The target is a DNA-binding MarR family transcriptional regulator from Actinomycetes.

Target sequence: MHSSDAPEGASPPDKLWSLVTWLVGHVYVDSRRLVTDAFGNSTSRTDLAVLAGLAEYGPVSQAVLGRRLGMNLGDMVAVLKRLEAQAWVTRREDPQDRRRHTIAITDDGAAALDRLEERALAAQAELLEPLSPPQREQLVTLLQTIVGHHRDYRRPEGGASGTPA

Starting nanobody, numbered sequentially along the chain: QVQLQESGGGLVQAGGSLRLSCAASGSISNIFTMGWYRQAPGKQRELVAAINKVGDTTYANSVKGRFTISRDNAANTVYLQMNSLKPEDTAVYYCNVEKAVSKYDDISYWGQGTQVTVSS

Predicted starting complex, target first:
Amino acid sequence: MHSSDAPEGASPPDKLWSLVTWLVGHVYVDSRRLVTDAFGNSTSRTDLAVLAGLAEYGPVSQAVLGRRLGMNLGDMVAVLKRLEAQAWVTRREDPQDRRRHTIAITDDGAAALDRLEERALAAQAELLEPLSPPQREQLVTLLQTIVGHHRDYRRPEGGASGTPA
Amino acid sequence: QVQLQESGGGLVQAGGSLRLSCAASGSISNIFTMGWYRQAPGKQRELVAAINKVGDTTYANSVKGRFTISRDNAANTVYLQMNSLKPEDTAVYYCNVEKAVSKYDDISYWGQGTQVTVSS
């Protein structure tokens, strides 16, 4: 006799419970809720990503920033306008083309980055509460491996190879 | 090339109102954001307000509740209604548009600027 007396509304079907793609979807939903709660209504995960990128890279063009972060133009511009509105970043004219800009983080932006990072880590700790410290480290490493693989795969290959056969 | 025609600046007493407008012409396809920046003497140019094609708006904290940005997509014109003006709002106001040129890249076009002076 299997555990057919589990409480109503218990775990999902066993076949789904072993599928990483299904599990990640559910973890993603909880992750979004926790991060949203931690950041509030005026700040998003992409705000953190852009500030972190600028702090690490130094002043860079909007195009370089978007490429490095994997953000499309519309989202990048929306984030940068929001960060400009708070004086967390500045736009400086490119010396060679005044229609283009170099984006830089401000002192207020760096302070905001520290606060947002602290909130993000707290949300992460809440998400990962059932895991031990070694399990959390292992999870991060495994996720980085998966993300890194698929990020590299999405980069365009040169040439005319076209669609896979 | 995008040309920007600004109007509506001037001198006004504190507490007064002004309405700025900016019409874009020329190669106006792929303009996805329009907005206003301002620059007071000796200060860096700062965002005042921006609006995208679907009407989502962004405002600097110093102007929220007092300024309203709006956009007429058919006329490619952006407006800034400025109410409850304060002496600190005194600046040259620049129209700005962002035009997409590739997947990750845009270029900005700027108006000539219009002076707004708020007397105390």

All structures and binding effects described here are computed, not measured.

## Mutant 1: Lys53 and Ser102

The binder's Lys53, in CDR2, goes to Asn, and Ser102, in CDR3, goes to Ala. Lys53 has no steady contact with the target, and Ser102 only grazes target Leu73. Predicted binding is much weaker, so the starting design remains the incumbent. The mutant has no reliable pose, and such marginal contacts do not explain why.

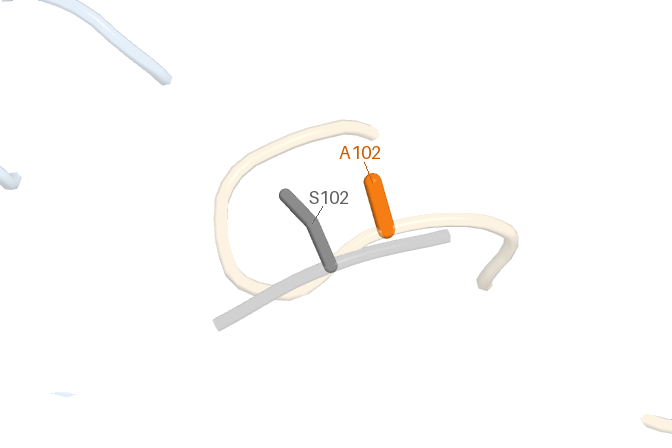
Ser102 to Ala, with the old side chain in gray and the new in orange; target residues, blue in the close-ups, are too distant to be drawn here. Only one of the repeated predictions is pictured each time, with dashes for its possible hydrogen bonds; the text counts only contacts that most of the models share.

## Mutant 2: Thr58 and Glu98

This mutant pairs Thr58 to Ile in CDR2 with Glu98 to Arg in CDR3. Thr58 brushes target Lys81, Arg82 and Ala85, while Glu98 lies against target Lys81 and forms salt bridges with it and Arg91. The pair is predicted to impair binding severely. No convincing complex emerges. Placing Arg among basic residues is a plausible cause, though this mutant cannot separate it from the change at 58.

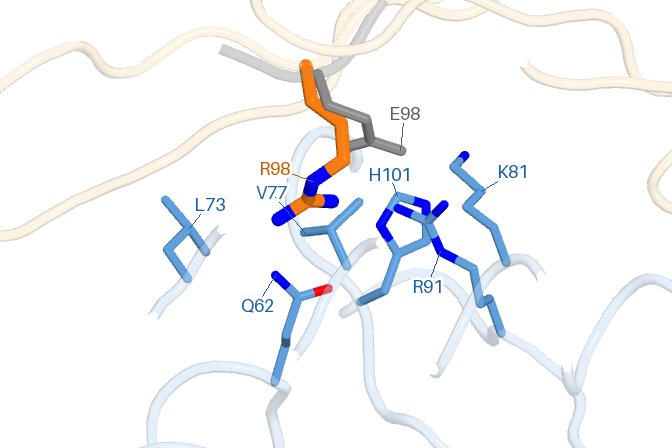
Glu98 to Arg, overlaid on the incumbent's pose, with target Val77, Lys81 and Arg91.

## Mutant 3: Asp105

The mutation is Asp105 to Met, in CDR3. The Asp rests on target Ala63 and makes a salt bridge with target Arg100. The mutant is expected to be a far weaker binder. Its placement on the target is uncertain, probably because Met, though flexible, has no charge to pair with the arginine.

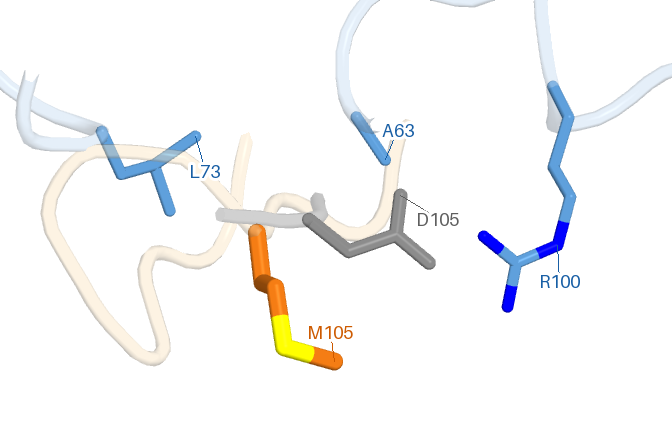
Asp105 to Met, overlaid on the incumbent's pose, with target Ala63, Leu73 and Arg100.

## Mutant 4: Asp105

Asp105 to Leu puts a hydrocarbon of similar shape in place of the acid that meets target Ala63 and Arg100. This is predicted to destabilize the complex greatly. No dependable pose is found, which suggests that shape cannot stand in for the carboxylate.

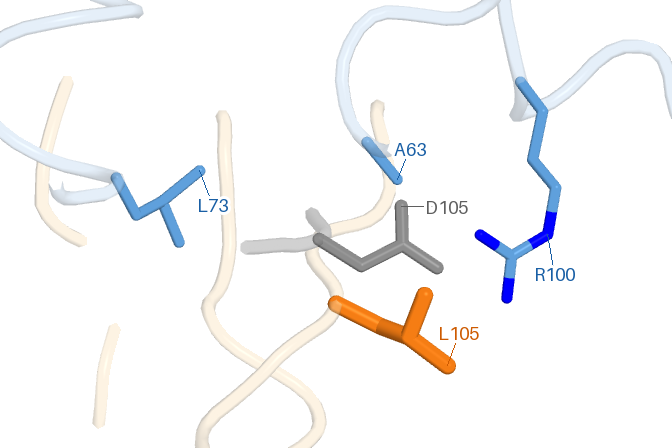
Asp105 to Leu, overlaid on the incumbent's pose, near target Ala63, Leu73 and Arg100.

## Mutant 5: Asp105

Asp105 to Val brings a small, beta-branched side chain to the same contact with target Ala63 and Arg100. It is expected to reduce affinity sharply. The binder again lacks a settled position, and since Val is compact, lost charge is a likelier cause than excess bulk.

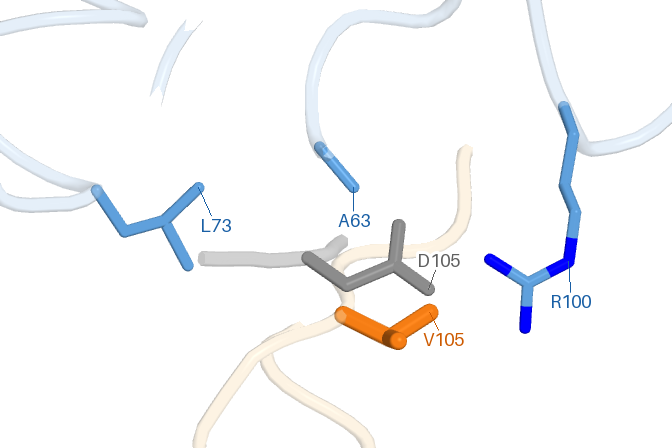
Asp105 to Val, overlaid on the incumbent's pose, beside target Ala63, Leu73 and Arg100.

## Mutant 6: Glu98

Glu98 to Asp shortens the CDR3 acid that lies against target Lys81 and pairs with Lys81 and Arg91. Predicted binding is essentially unchanged, and the incumbent keeps Glu. Asp retains the salt bridges but gives up the packing on Lys81, so charge appears to matter more here than length.

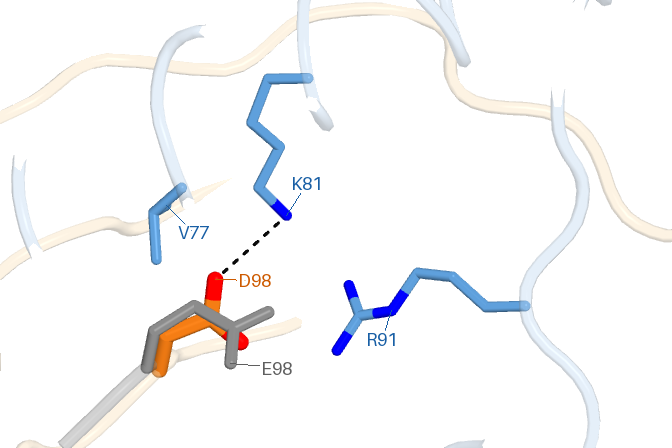
Glu98 to Asp, with target Val77, Lys81 and Arg91.

## Mutant 7: Lys103

The mutation is Lys103 to Trp, in CDR3, where the binder's backbone hydrogen-bonds to the backbone of target Leu73. Predicted binding is far weaker. The mutant cannot be placed with confidence. A backbone bond does not itself require Lys, so the contacts leave this unexplained, although the bulky indole may disturb the loop.

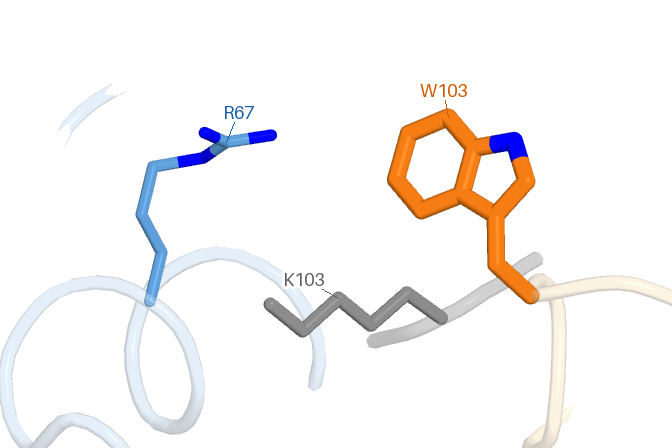
Lys103 to Trp, overlaid on the incumbent's pose, with target Arg67.

## Mutant 8: Asp105

Asp105 to Ile places a larger beta-branched residue where the acid touches target Ala63 and pairs with Arg100. The change is predicted to impair binding heavily. As with Met, Leu and Val, no reliable pose results, and the missing salt bridge is the likely common cause.

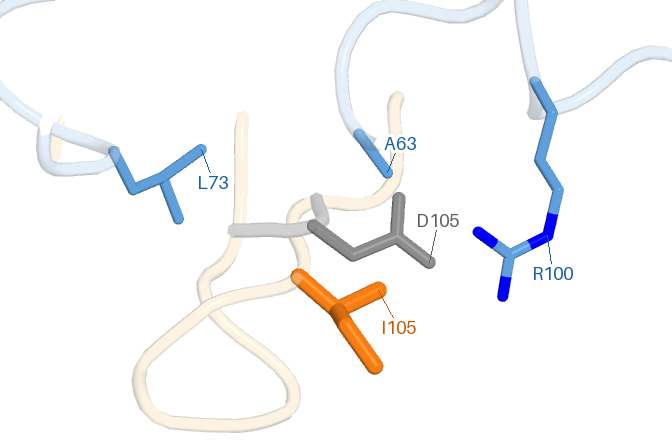
Asp105 to Ile, overlaid on the incumbent's pose, next to target Ala63, Leu73 and Arg100.

## Mutant 9: Ile107

Ile107 to Tyr changes a CDR3 residue that sits against Arg99 in a target loop. The mutant is expected to be a stronger binder and becomes the incumbent. Tyr107 reaches target Arg100 as well as Arg99, and the binder's Tyr109 now also lies against Arg99. An aromatic ring offers a broad face to arginine side chains, which probably suits this loop better than Ile does.

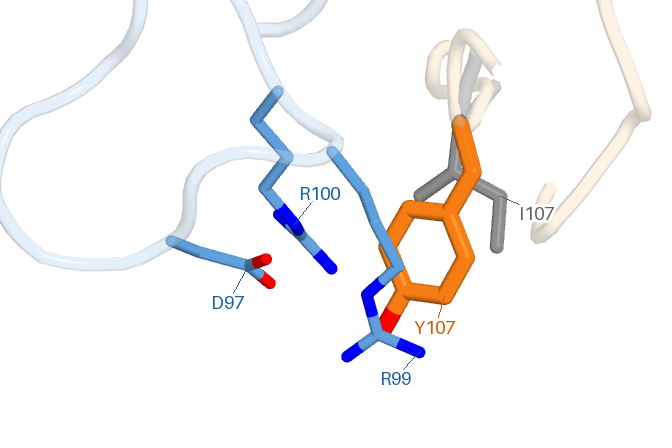
Ile107 to Tyr, with target Asp97, Arg99 and Arg100.

## Mutant 10: Phe32 and Ser108

Phe32 to His in CDR1 comes with Ser108 to Arg in CDR3. Phe32 covers target Leu73 and Val77. Ser108 hydrogen-bonds to target Arg91 and His101, and its backbone pairs with that of target Arg99. Together the mutations are expected to reduce affinity greatly. The pose becomes uncertain, and either could be responsible: His brings polarity to a hydrophobic patch, while Arg brings bulk and positive charge to a basic site.

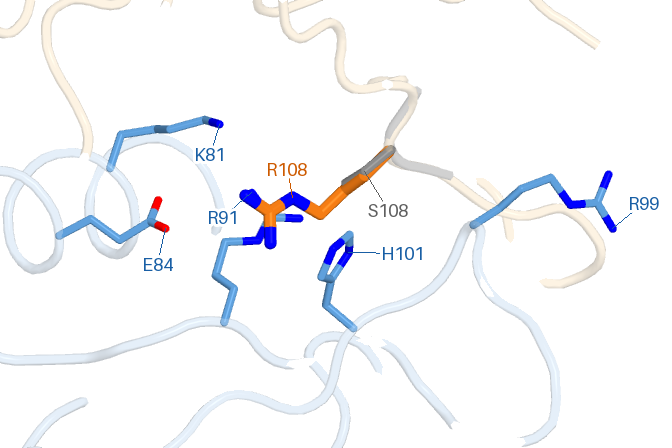
Ser108 to Arg, overlaid on the incumbent's pose, with target Arg91, Arg99 and His101.

## Mutant 11: Glu98

Glu98 to Arg, this time alone, reverses the charge that pairs with target Lys81 and Arg91. The complex is predicted to be strongly destabilized. No credible pose remains, probably because repulsion replaces the salt bridges. This mutation could therefore account for the result of mutant 2 without any help from Ile58.

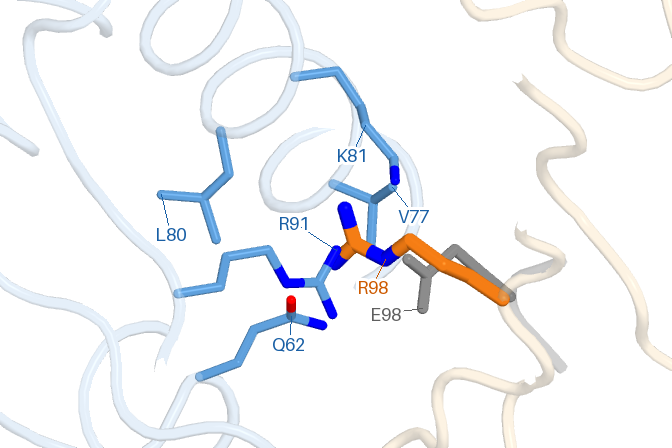
Glu98 to Arg, overlaid on the incumbent's pose, among target Val77, Lys81 and Arg91.

## Mutant 12: Thr33 and Asn96

The mutations are Thr33 to Val in CDR1 and Asn96 to Gly in CDR3. Thr33 lightly touches target Val77 and Lys81, and Asn96 hydrogen-bonds to that lysine. A much weaker binder is expected. The model finds no firm placement. Gly removes the amide and may loosen the base of CDR3, but the Val could also contribute.

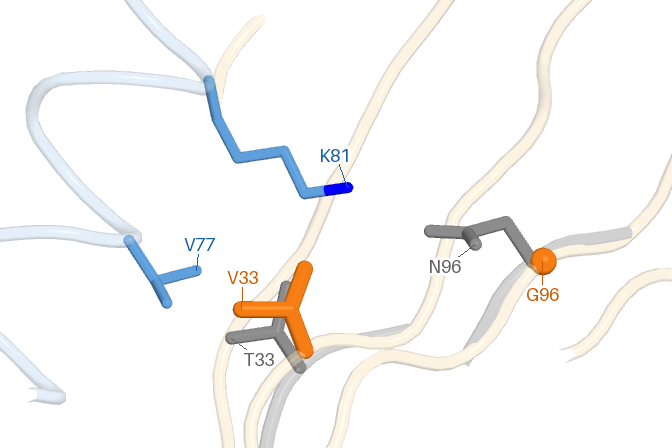
Thr33 to Val and Asn96 to Gly, overlaid on the incumbent's pose, with target Val77 and Lys81.

## Mutant 13: Tyr104

Tyr104 to Gly removes a CDR3 ring that lies across target Ala63, Gly66, Arg67 and Met71. Predicted binding is considerably weaker. The mutant has no trustworthy pose, likely because Gly leaves this surface uncovered and makes the loop more flexible.

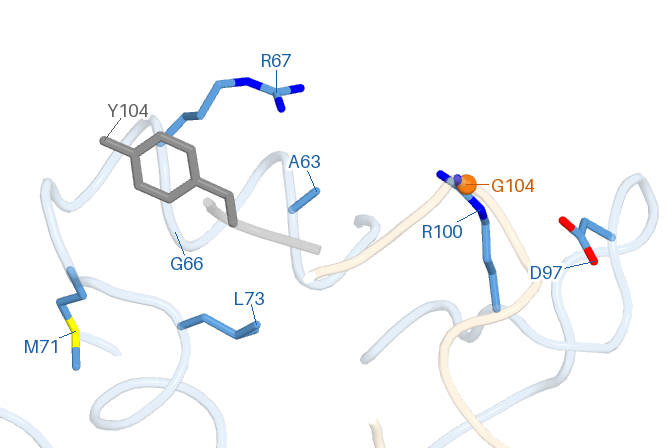
Tyr104 to Gly, overlaid on the incumbent's pose, with target Ala63, Gly66, Arg67 and Met71.

## Mutant 14: Phe32

Phe32 to Leu exchanges the CDR1 ring on target Leu73 and Val77 for a smaller aliphatic group. The mutation is predicted to improve binding, and it joins Tyr107 in the incumbent. Leu32 keeps the same partners, while the binder's Thr58 gains contact with target Arg82 and its Glu98 with target Val77. The smaller hydrophobe may let neighboring parts of the binder settle closer.

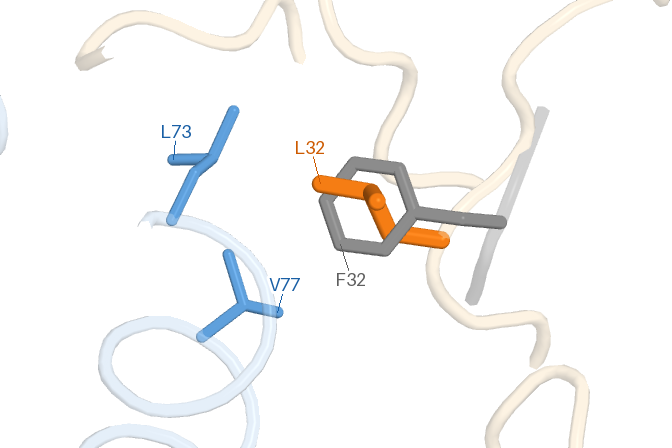
Phe32 to Leu, with target Leu73 and Val77.

## Mutant 15: Asp105 and Asp106

Asp105 to Glu and Asp106 to Tyr alter adjacent CDR3 residues. Asp105 contacts target Ala63 and Arg100, while Asp106 hydrogen-bonds to target Gln62 and rests on Leu73. The pair is expected to enhance affinity, and both are carried forward.

Glu105 keeps the Ala63 contact and the salt bridge, and now also packs along Arg100. Tyr106 makes a backbone hydrogen bond with target Gln62 and lies against Gln62, Val77 and His101. Elsewhere, the binder's Thr58 gains packing on target Lys81, and its Tyr104 loses contact with Ala63. Fuller packing with the charge pair intact plausibly explains the gain, but neither mutation can be credited alone.

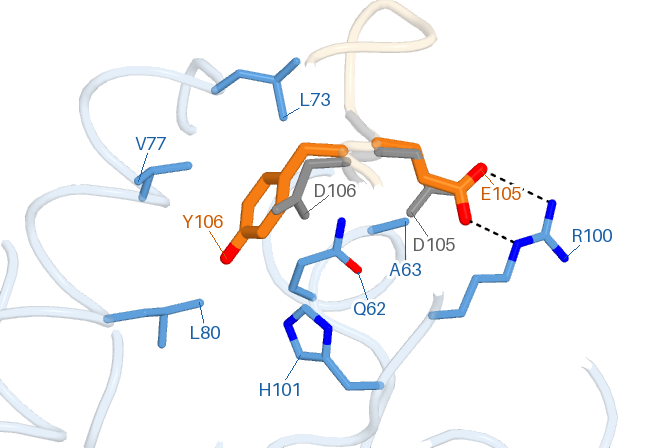
Asp105 to Glu and Asp106 to Tyr, with target Gln62, Ala63, Val77, Arg100 and His101.

## Mutant 16: Glu98

Glu98 to Phe sets an aromatic ring where the acid pairs with target Lys81 and Arg91. This is predicted to impair binding badly. No well-defined pose is found. Rings can lie against basic side chains, but here that apparently cannot replace the salt bridges made by Glu or Asp.

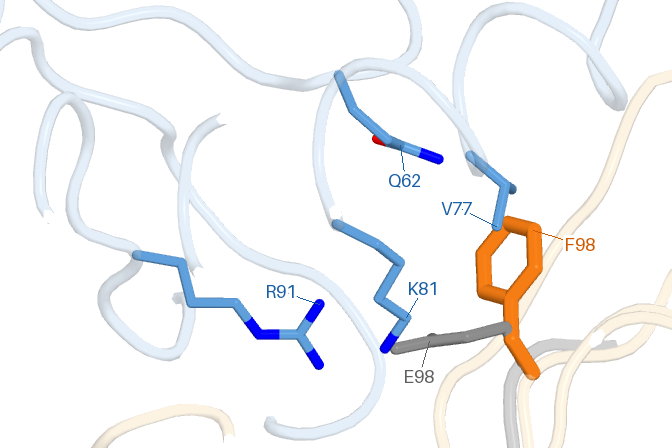
Glu98 to Phe, overlaid on the incumbent's pose, with target Gln62, Val77, Lys81 and Arg91.

## Mutant 17: Glu105

Glu105 to Lys reverses the charge of the residue that touches target Ala63 and forms a salt bridge with Arg100. Predicted binding is much weaker, and Glu stays. Lys105 still rests on Ala63 but holds its positive charge close to Arg100. The binder's Leu32 also loses its packing on target Val77, as does its Thr58 on target Lys81. Like the hydrophobic substitutions, this points to a need for an acid at 105.

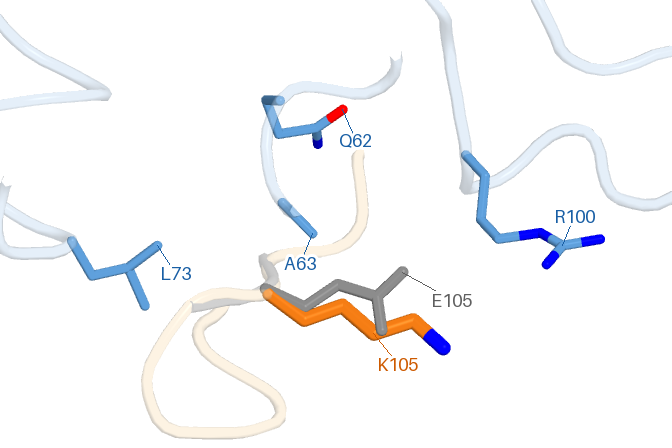
Glu105 to Lys, with target Gln62, Ala63, Leu73 and Arg100.

## What the target wants

The best design is mutant 15, which carries Phe32 to Leu, Asp105 to Glu, Asp106 to Tyr and Ile107 to Tyr. Its predicted binding is far stronger than that of the start, and its interface is modelled with moderate confidence.

Final sequence: QVQLQESGGGLVQAGGSLRLSCAASGSISNILTMGWYRQAPGKQRELVAAINKVGDTTYANSVKGRFTISRDNAANTVYLQMNSLKPEDTAVYYCNVEKAVSKYEYYSYWGQGTQVTVSS

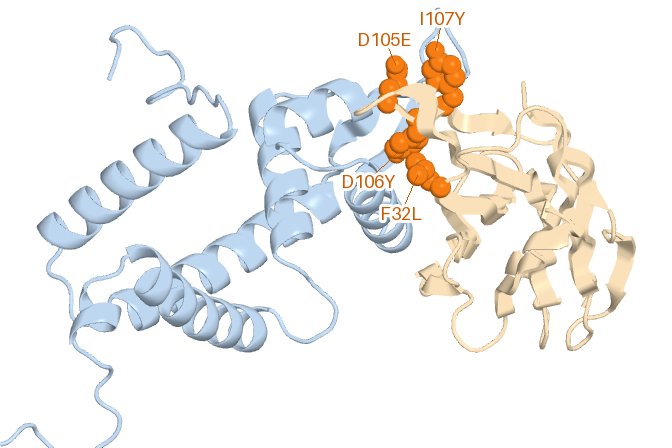
The final complex, with the target in pale blue, the binder in pale orange and the side chains that differ from the start as orange spheres.

The predictions favor a binder whose CDR3 presents acids to the target's basic residues. Binder position 98 takes Glu or Asp against target Lys81 and Arg91, and position 105 takes either acid against target Arg100. Around these, they favor Tyr at 104 on target Gly66 and Arg67, Tyr at 107 on target Arg99 and Arg100, and, as tested alongside Glu105, Tyr at 106 on target Gln62, Val77 and His101. In CDR1, Leu at 32 is preferred to Phe beside target Val77.

The modelled interface also keeps binder Asn96 hydrogen-bonded to target Lys81, and Ser108 to target Arg91 and His101, though each was only changed together with another residue. Framework Tyr37 and Leu47 meet target Lys81 and Glu84 and were never varied.

The predictions argue against positive or hydrophobic side chains at 98 and 105, Gly at 104 and Trp at 103. Even positions with little contact, such as 53 and 102, cannot be assumed free to change.